Client: A tryptophan sits on a helical face of my target, an HPt domain-containing protein from a Planctomycetota bacterium, and my nanobody design covers it.

The target is: MLPTRTQPPPIHSSLASDPELGEMVAQFVAELPSRVAWLQRHLDAGDWESLRRATHRMKGAAGSHGFDGLTPHALRLETLLSEGGARKEITAAFQELVVHCRSVTTAAPD

The starting nanobody is: QVQLVESGGGLVQAGGSLRLSCAASERISSRYPMGWFRQAPGKEREFVAAISVSGGLTDYADSVKGRFTISRDNNKNTISLQMNSLKPEDTAVYYCAAELVSFDSDGYRSQYHWGQGTQVTVSS

Predicted structure:
Amino acid sequence: MLPTRTQPPPIHSSLASDPELGEMVAQFVAELPSRVAWLQRHLDAGDWESLRRATHRMKGAAGSHGFDGLTPHALRLETLLSEGGARKEITAAFQELVVHCRSVTTAAPD
Amino acid sequence: QVQLVESGGGLVQAGGSLRLSCAASERISSRYPMGWFRQAPGKEREFVAAISVSGGLTDYADSVKGRFTISRDNNKNTISLQMNSLKPEDTAVYYCAAELVSFDSDGYRSQYHWGQGTQVTVSS
Repeated sequence: MLPTRTQPPPIHSSLASDPELGEMVAQFVAELPSRVAWLQRHLDAGDWESLRRATHRMKGAAGSHGFDGLTPHALRLETLLSEGGARKEITAAFQELVVHCRSVTTAAPD
Repeated sequence: QVQLVESGGGLVQAGGSLRLSCAASERISSRYPMGWFRQAPGKEREFVAAISVSGGLTDYADSVKGRFTISRDNNKNTISLQMNSLKPEDTAVYYCAAELVSFDSDGYRSQYHWGQGTQVTVSS
């Protein structure tokens, strides 16, 4: 199964409009490229344990910053790594997570 | 133009400690995550540790977790690697790196800017 090439709709934070938490959300979004690049490094090295742990941390961070639109994709990748999925499946799940990370925004839904 | 300058390498006995430092330009230090990689003779360069721009997010290779600590001093535009409980297998050239992440239609892409490296040798 080939990964989709279409960009998903914007993924908003449920906390984006909170006057006290909005800065925290913005900082998460600003550091998201680093998190994804670090996952990519573990994938390229074939270091599945480090990839699994980093994916788990990203899932938790995304959830705590109100990005429920990301957590299913992080969960899928984590599950494949925990169950010993094939490299091709792991790579496809990682690519799907990346596509959704690119749709993340600080803007509130309207 | 971008320069990363490592220091602090040397010879140390097994069980000992060493602290590496890396100076970067403010332009690089303020924009990009930084980290350490190492390369033993005849082996591929391998990841050791990374730290985010803010310093709030760190990552470590399993082989060094609990023994090495990466830190960042944004006032001096430096990162450091405190290496404790050193083992002969830690012997390598250690490279400071800045991670340049870009986005395109296919996702995130990383390029690294490397320092010249500093030798760490751990005797048994």

How do they meet?

Consultant: Every structure and binding outcome here is a computed prediction, and none comes from an assay. Numbering runs sequentially along each chain, without an antibody scheme. That tryptophan, target Trp38, lies against Ala50, Ser52, Leu57 and Asp59 of the binder's CDR2 loop. CDR3 reaches target Val36, Ala37 and Arg102, while framework residues meet target Arg41 and Arg53. Each trial modifies the baseline, meaning the best design so far.

Client: The first trial puts tyrosine in place of Ser102 and serine in place of Asp106, both in CDR3. What happens?

Consultant: The pair is predicted to improve binding and becomes the baseline. Binder position 102 has no lasting contact before or after, and Ser106 only grazes target Gln40, so local contacts do not explain the gain. Elsewhere, binder Asp62 gains a backbone hydrogen bond with target Ser50.

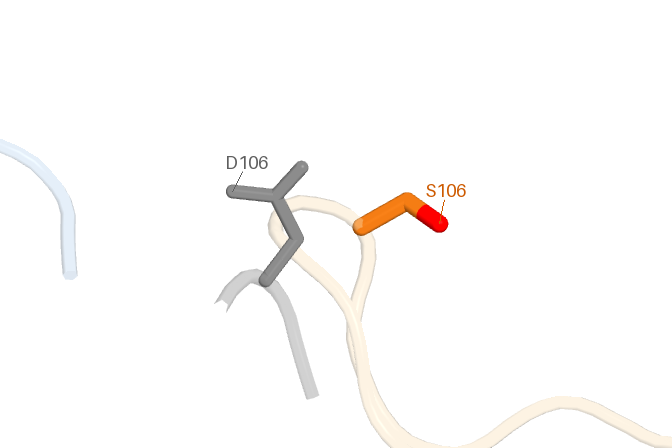
Serine in place of Asp106, with the old side chain gray and the new one orange; target residues, blue in close-ups, are too distant to appear. Dashes in these pictures mark polar contacts in a single prediction; the text counts only contacts that most of the models share.

Client: What about tyrosine in place of Ser52 and valine in place of Tyr108?

Consultant: That is a far poorer predicted binder. In the baseline, Ser52 hydrogen-bonds to target Glu31, and Tyr108 spreads over target Pro33, Val36, Ala37, Val98 and Arg102. The variant cannot be placed reliably, so crowding at 52 and lost coverage at 108 are only possibilities.

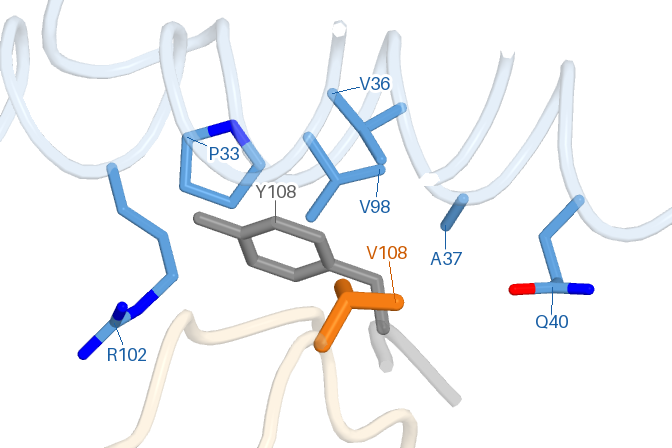
Valine in place of Tyr108, with target Pro33, Val36, Ala37 and Arg102.

Client: And aspartate in place of Ser105, with glycine in place of Arg109?

Consultant: These CDR3 replacements are predicted to destabilize the complex greatly, leaving its arrangement uncertain. Ser105 has no regular partner, but Arg109 rests on target Gln40 and forms a salt bridge with target Asp44. Glycine gives up that side chain and may also loosen the loop.

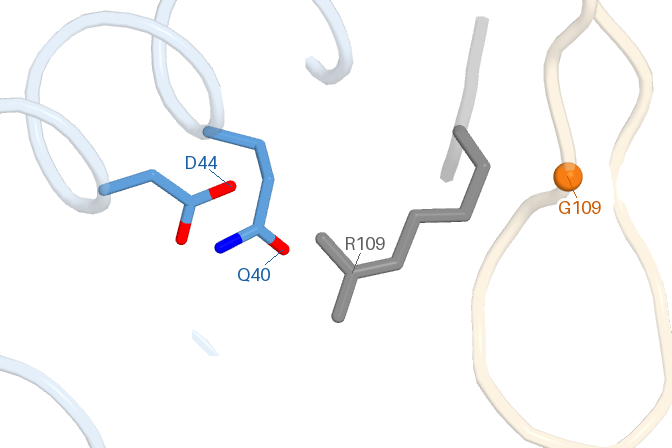
Glycine in place of Arg109, with target Gln40 and Asp44.

Client: How does CDR2 take proline in place of Ser52 and asparagine in place of Ser54?

Consultant: Predicted binding is severely impaired, and no trustworthy structure emerges. Both serines hydrogen-bond to target Glu31, and Ser54 also to target Gln27. Proline cannot donate a hydrogen bond and restricts the backbone, which could upset this polar network.

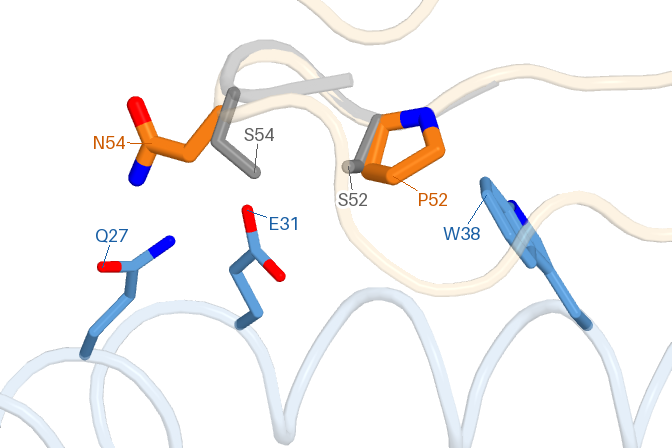
Proline in place of Ser52 and asparagine in place of Ser54, with target Gln27, Glu31 and Trp38.

Client: What comes of asparagine in place of the binder's Pro33, in CDR1, and leucine in place of Tyr108?

Consultant: They give a better predicted binder, and both carry forward. Where the proline only brushes target Ser34 and Trp38, Asn33 lies against both and hydrogen-bonds to the Ser34 backbone. Leu108 keeps a smaller nonpolar footprint on target Pro33 and Val36. The binder also shifts: its Arg31 gains a backbone hydrogen bond with target Ser34, and its Ser52 trades target Glu31 for Trp38. Anchoring CDR1 plausibly helps, though neither replacement is tested alone.

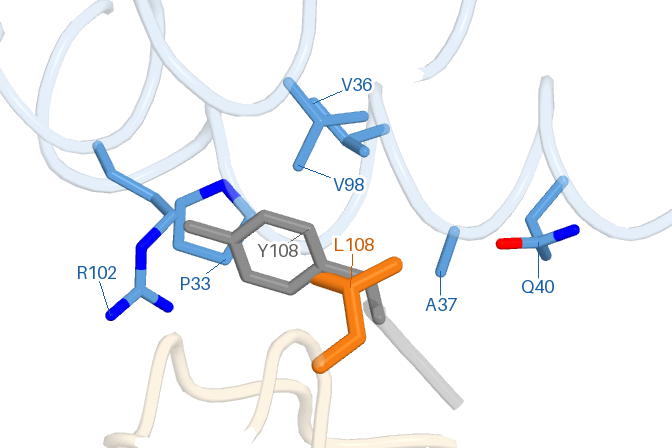
Leucine in place of Tyr108, with target Pro33, Val36, Ala37 and Arg102.

Client: Suppose the binder has arginine in place of Ser29 and isoleucine in place of Leu57?

Consultant: That is predicted to impair binding sharply. Ser29 only skims target Gln27 and Glu31, whereas Leu57 fits against target Trp38, Ala54 and Arg57. Isoleucine branches nearer the backbone and arginine adds bulk, but without a dependable structure the cause stays open.

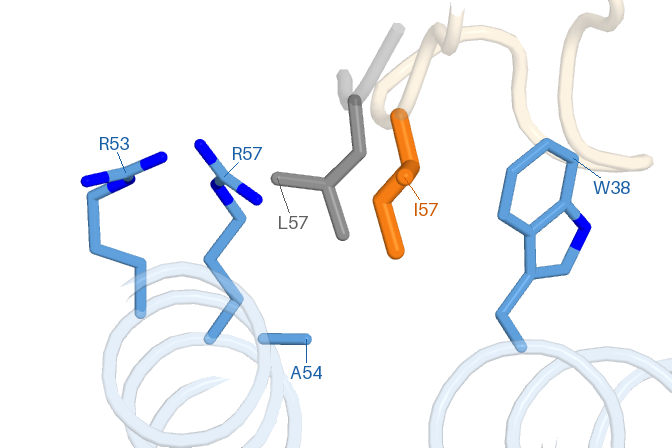
Isoleucine in place of Leu57, with target Trp38, Arg53, Ala54 and Arg57.

Client: What about tyrosine in place of Ser52, now with histidine in place of Val101?

Consultant: The modelled complex is strongly destabilized. His101 retains valine's contacts with target Pro33, Ser34 and Ala37, and Tyr52 keeps target Trp38 while adding a hydrogen bond to target Arg41. However, binder Ala50 leaves Trp38, and binder Leu57 leaves target Ala54. The larger rings may displace their neighbours, costing more than the new bond supplies.

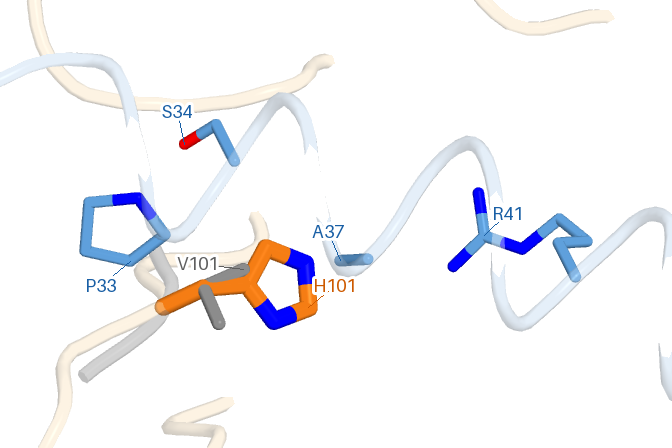
Histidine in place of Val101, with target Pro33, Ser34, Ala37 and Arg41.

Client: And asparagine in place of Asp59, with valine in place of Phe103?

Consultant: This is a much poorer predicted binder, with no clear position on the target. Asp59 ordinarily touches target Trp38 and His42, while Phe103 spans target Pro33, Val36, Cys101 and Arg102. Valine is probably too short to cover that patch, although losing the charge at 59 could also matter.

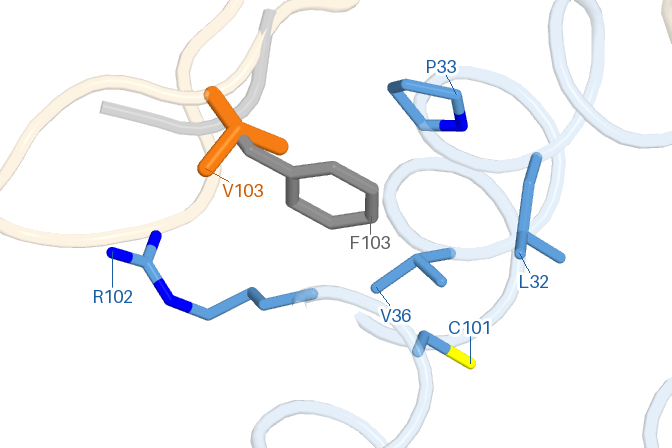
Valine in place of Phe103, with target Pro33, Val36, Cys101 and Arg102.

Client: The next trial has asparagine in place of Ser30 and aspartate in place of Leu57. How does it fare?

Consultant: It is predicted to stabilize the complex, and the baseline takes both replacements. Ser30 hardly reaches the target, but Asn30 meets target Gln27 and hydrogen-bonds to target Glu31. Asp57 preserves leucine's contacts with target Trp38 and Ala54 and forms a salt bridge with target Arg57, which also gains a backbone hydrogen bond with binder Gly56. Both replacements seem to supply polar partners for charged target groups.

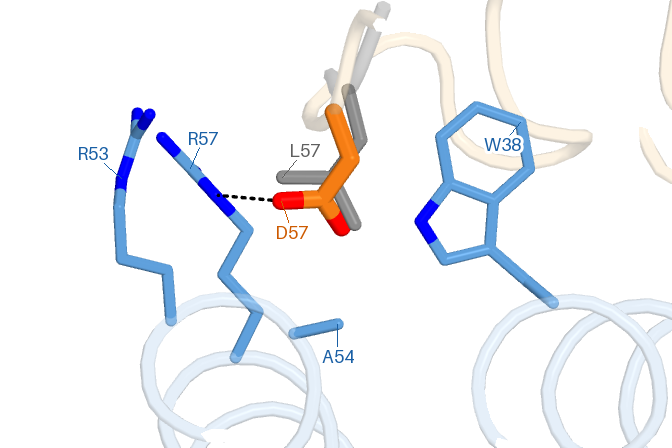
Aspartate in place of Leu57, with target Trp38, Arg53, Ala54 and Arg57.

Client: What follows from methionine in place of Asp57 and valine in place of Phe103?

Consultant: Computed binding is heavily impaired, and the geometry is unresolved. Methionine cannot keep the salt bridge to target Arg57, and valine removes the ring lying on target Pro33, Cys101 and Arg102. Either loss could be responsible.

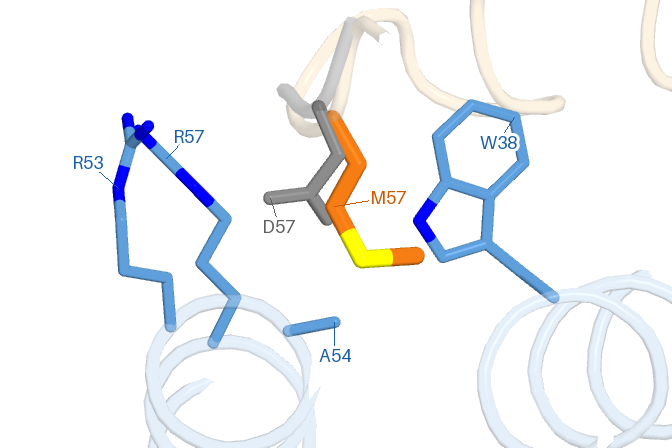
Methionine in place of Asp57, with target Trp38, Arg53, Ala54 and Arg57.

Client: How about tyrosine in place of the binder's Arg31 and threonine in place of Ser52?

Consultant: Together they make a far poorer predicted binder. Tyr31 keeps the backbone bond with target Ser34 and adds contact with target Ala30, while Thr52 still meets target Trp38. Yet binder Asn30 loses target Gln27 and Glu31, suggesting that added bulk disturbs the surrounding fit, despite new contacts at target Arg41.

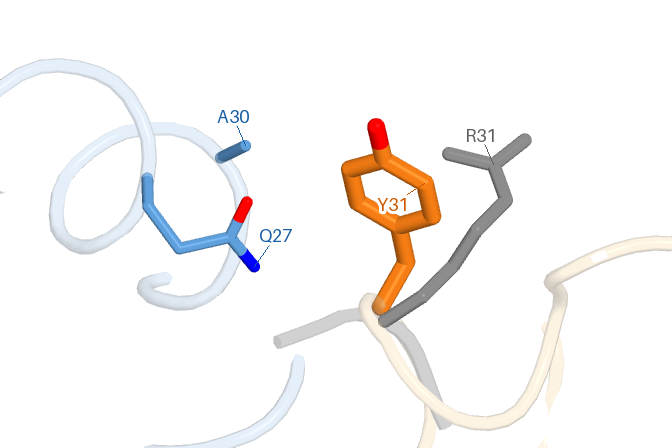
Tyrosine in place of Arg31, with target Gln27 and Ala30.

Client: And isoleucine in place of Asn33, with tyrosine in place of Leu108?

Consultant: The prediction is a large destabilization. Ile33 touches target Ser34 and Trp38, but its side chain cannot make asparagine's hydrogen bond. Tyr108 exchanges target Pro33 for Gln40, and binder Asn30 loses its bond to target Glu31. Since earlier baselines accommodate Tyr108, I suspect the CDR1 losses.

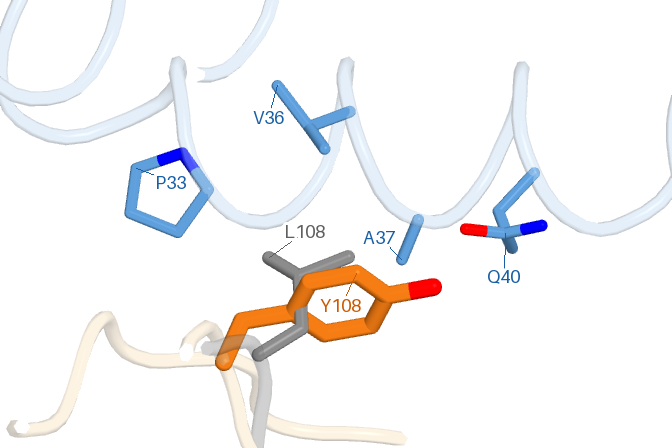
Tyrosine in place of Leu108, with target Pro33, Val36, Ala37 and Gln40.

Client: What if CDR2 has alanine in place of Ser52 and glutamate in place of Gly56?

Consultant: Predicted binding is essentially unchanged, so the baseline stays. Ala52 rests on target Trp38 as serine does, suggesting that smallness now matters more than the hydroxyl. Glu56 swaps glycine's backbone bond with target Arg57 for a salt bridge, perhaps an even trade.

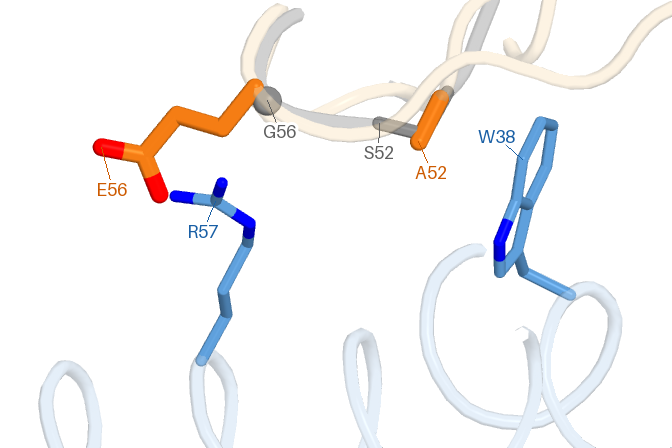
Alanine in place of Ser52 and glutamate in place of Gly56, with target Trp38 and Arg57.

Client: What about valine in place of Asn30 and asparagine in place of Asp59?

Consultant: They are expected to impair binding greatly. Val30 forfeits the hydrogen bond to target Glu31 and makes only glancing contact. Asn59 stays on target Trp38 and removes a negative charge near target Asp47, but any relief appears insufficient. The binder shifts, and its Gly107 loses a backbone bond with target Arg102.

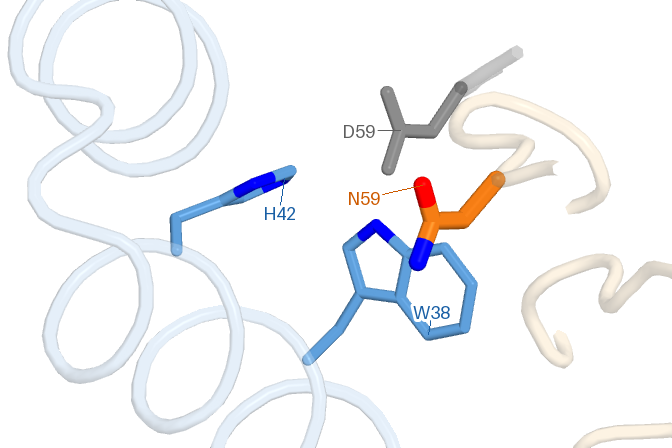
Asparagine in place of Asp59, with target Trp38 and His42.

Client: And threonine in place of Asn33, with leucine in place of Gly107?

Consultant: A much poorer predicted binder results. Thr33 touches target Trp38 but misses the backbone of target Ser34, so polarity alone seems inadequate. Leu107 has no persistent contact, and the backbone bonds from binder positions 104 and 107 to target Arg102 both disappear, possibly because leucine reshapes the loop.

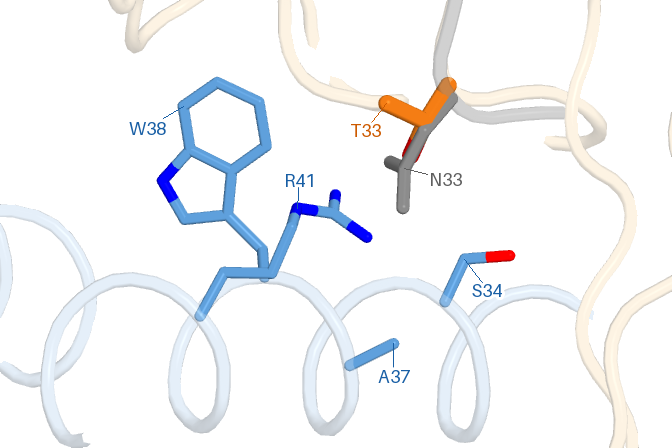
Threonine in place of Asn33, with target Ser34, Ala37, Trp38 and Arg41.

Client: How do glutamate in place of Asp57 and serine in place of Gly107 compare?

Consultant: They leave predicted binding about level, and neither is kept. Glu57 maintains the salt bridge to target Arg57, and Ser107 the backbone bond to target Arg102. Conserving those interactions probably explains the tolerance.

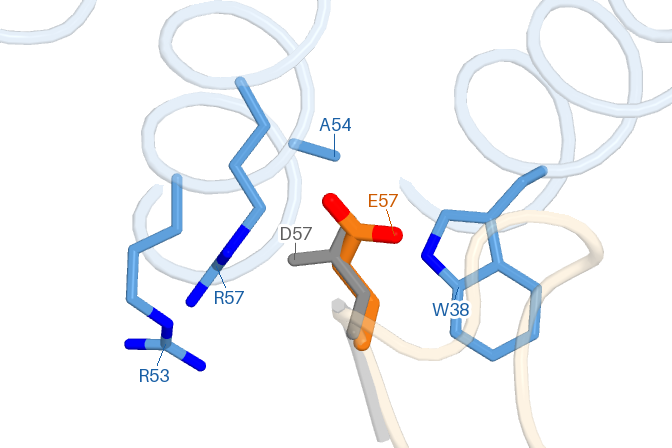
Glutamate in place of Asp57, with target Trp38, Arg53, Ala54 and Arg57.

Client: Which design is best overall?

Consultant: The baseline from the ninth trial, carrying Asn30, Asn33, Asp57, Tyr102, Ser106 and Leu108. It is a far better predicted binder than the start, and its interface is modelled with confidence.

Its sequence is: QVQLVESGGGLVQAGGSLRLSCAASERISNRYNMGWFRQAPGKEREFVAAISVSGGDTDYADSVKGRFTISRDNNKNTISLQMNSLKPEDTAVYYCAAELVYFDSSGLRSQYHWGQGTQVTVSS

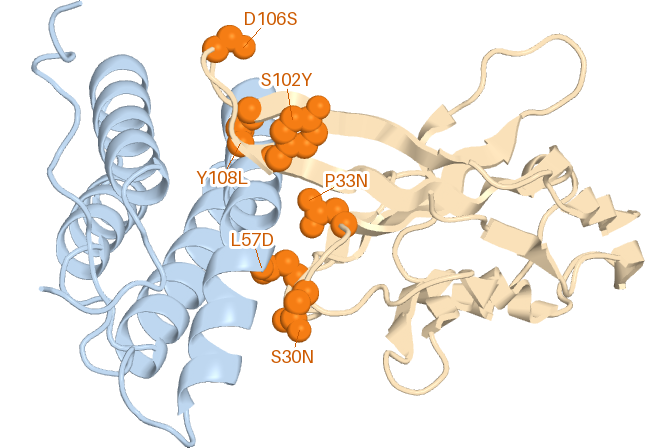
The final complex, with the target pale blue, the binder pale orange and side chains that differ from the start as orange spheres.

Client: What does this target want from a binder?

Consultant: The replacements come in pairs, so individual preferences are inferences. In CDR1, the predictions favor asparagine at 30 and 33, hydrogen-bonding to target Glu31 and the backbone of target Ser34. In CDR2, they favor a small serine or alanine at 52 against target Trp38, aspartate or glutamate at 57 facing target Arg57, and keeping Asp59.

In CDR3, they favor nonpolar Val101, Phe103 and Leu108 around target Pro33, with glycine or serine at 107 allowing a backbone bond to target Arg102. Binder Glu99 pairs with target Arg41, though no trial varies it.

The predictions argue against bulk, branching or proline at binder position 52, a large residue at 107, shrinking Phe103 or Arg109, and giving up the polar partners at 30, 33 and 57 for nonpolar side chains.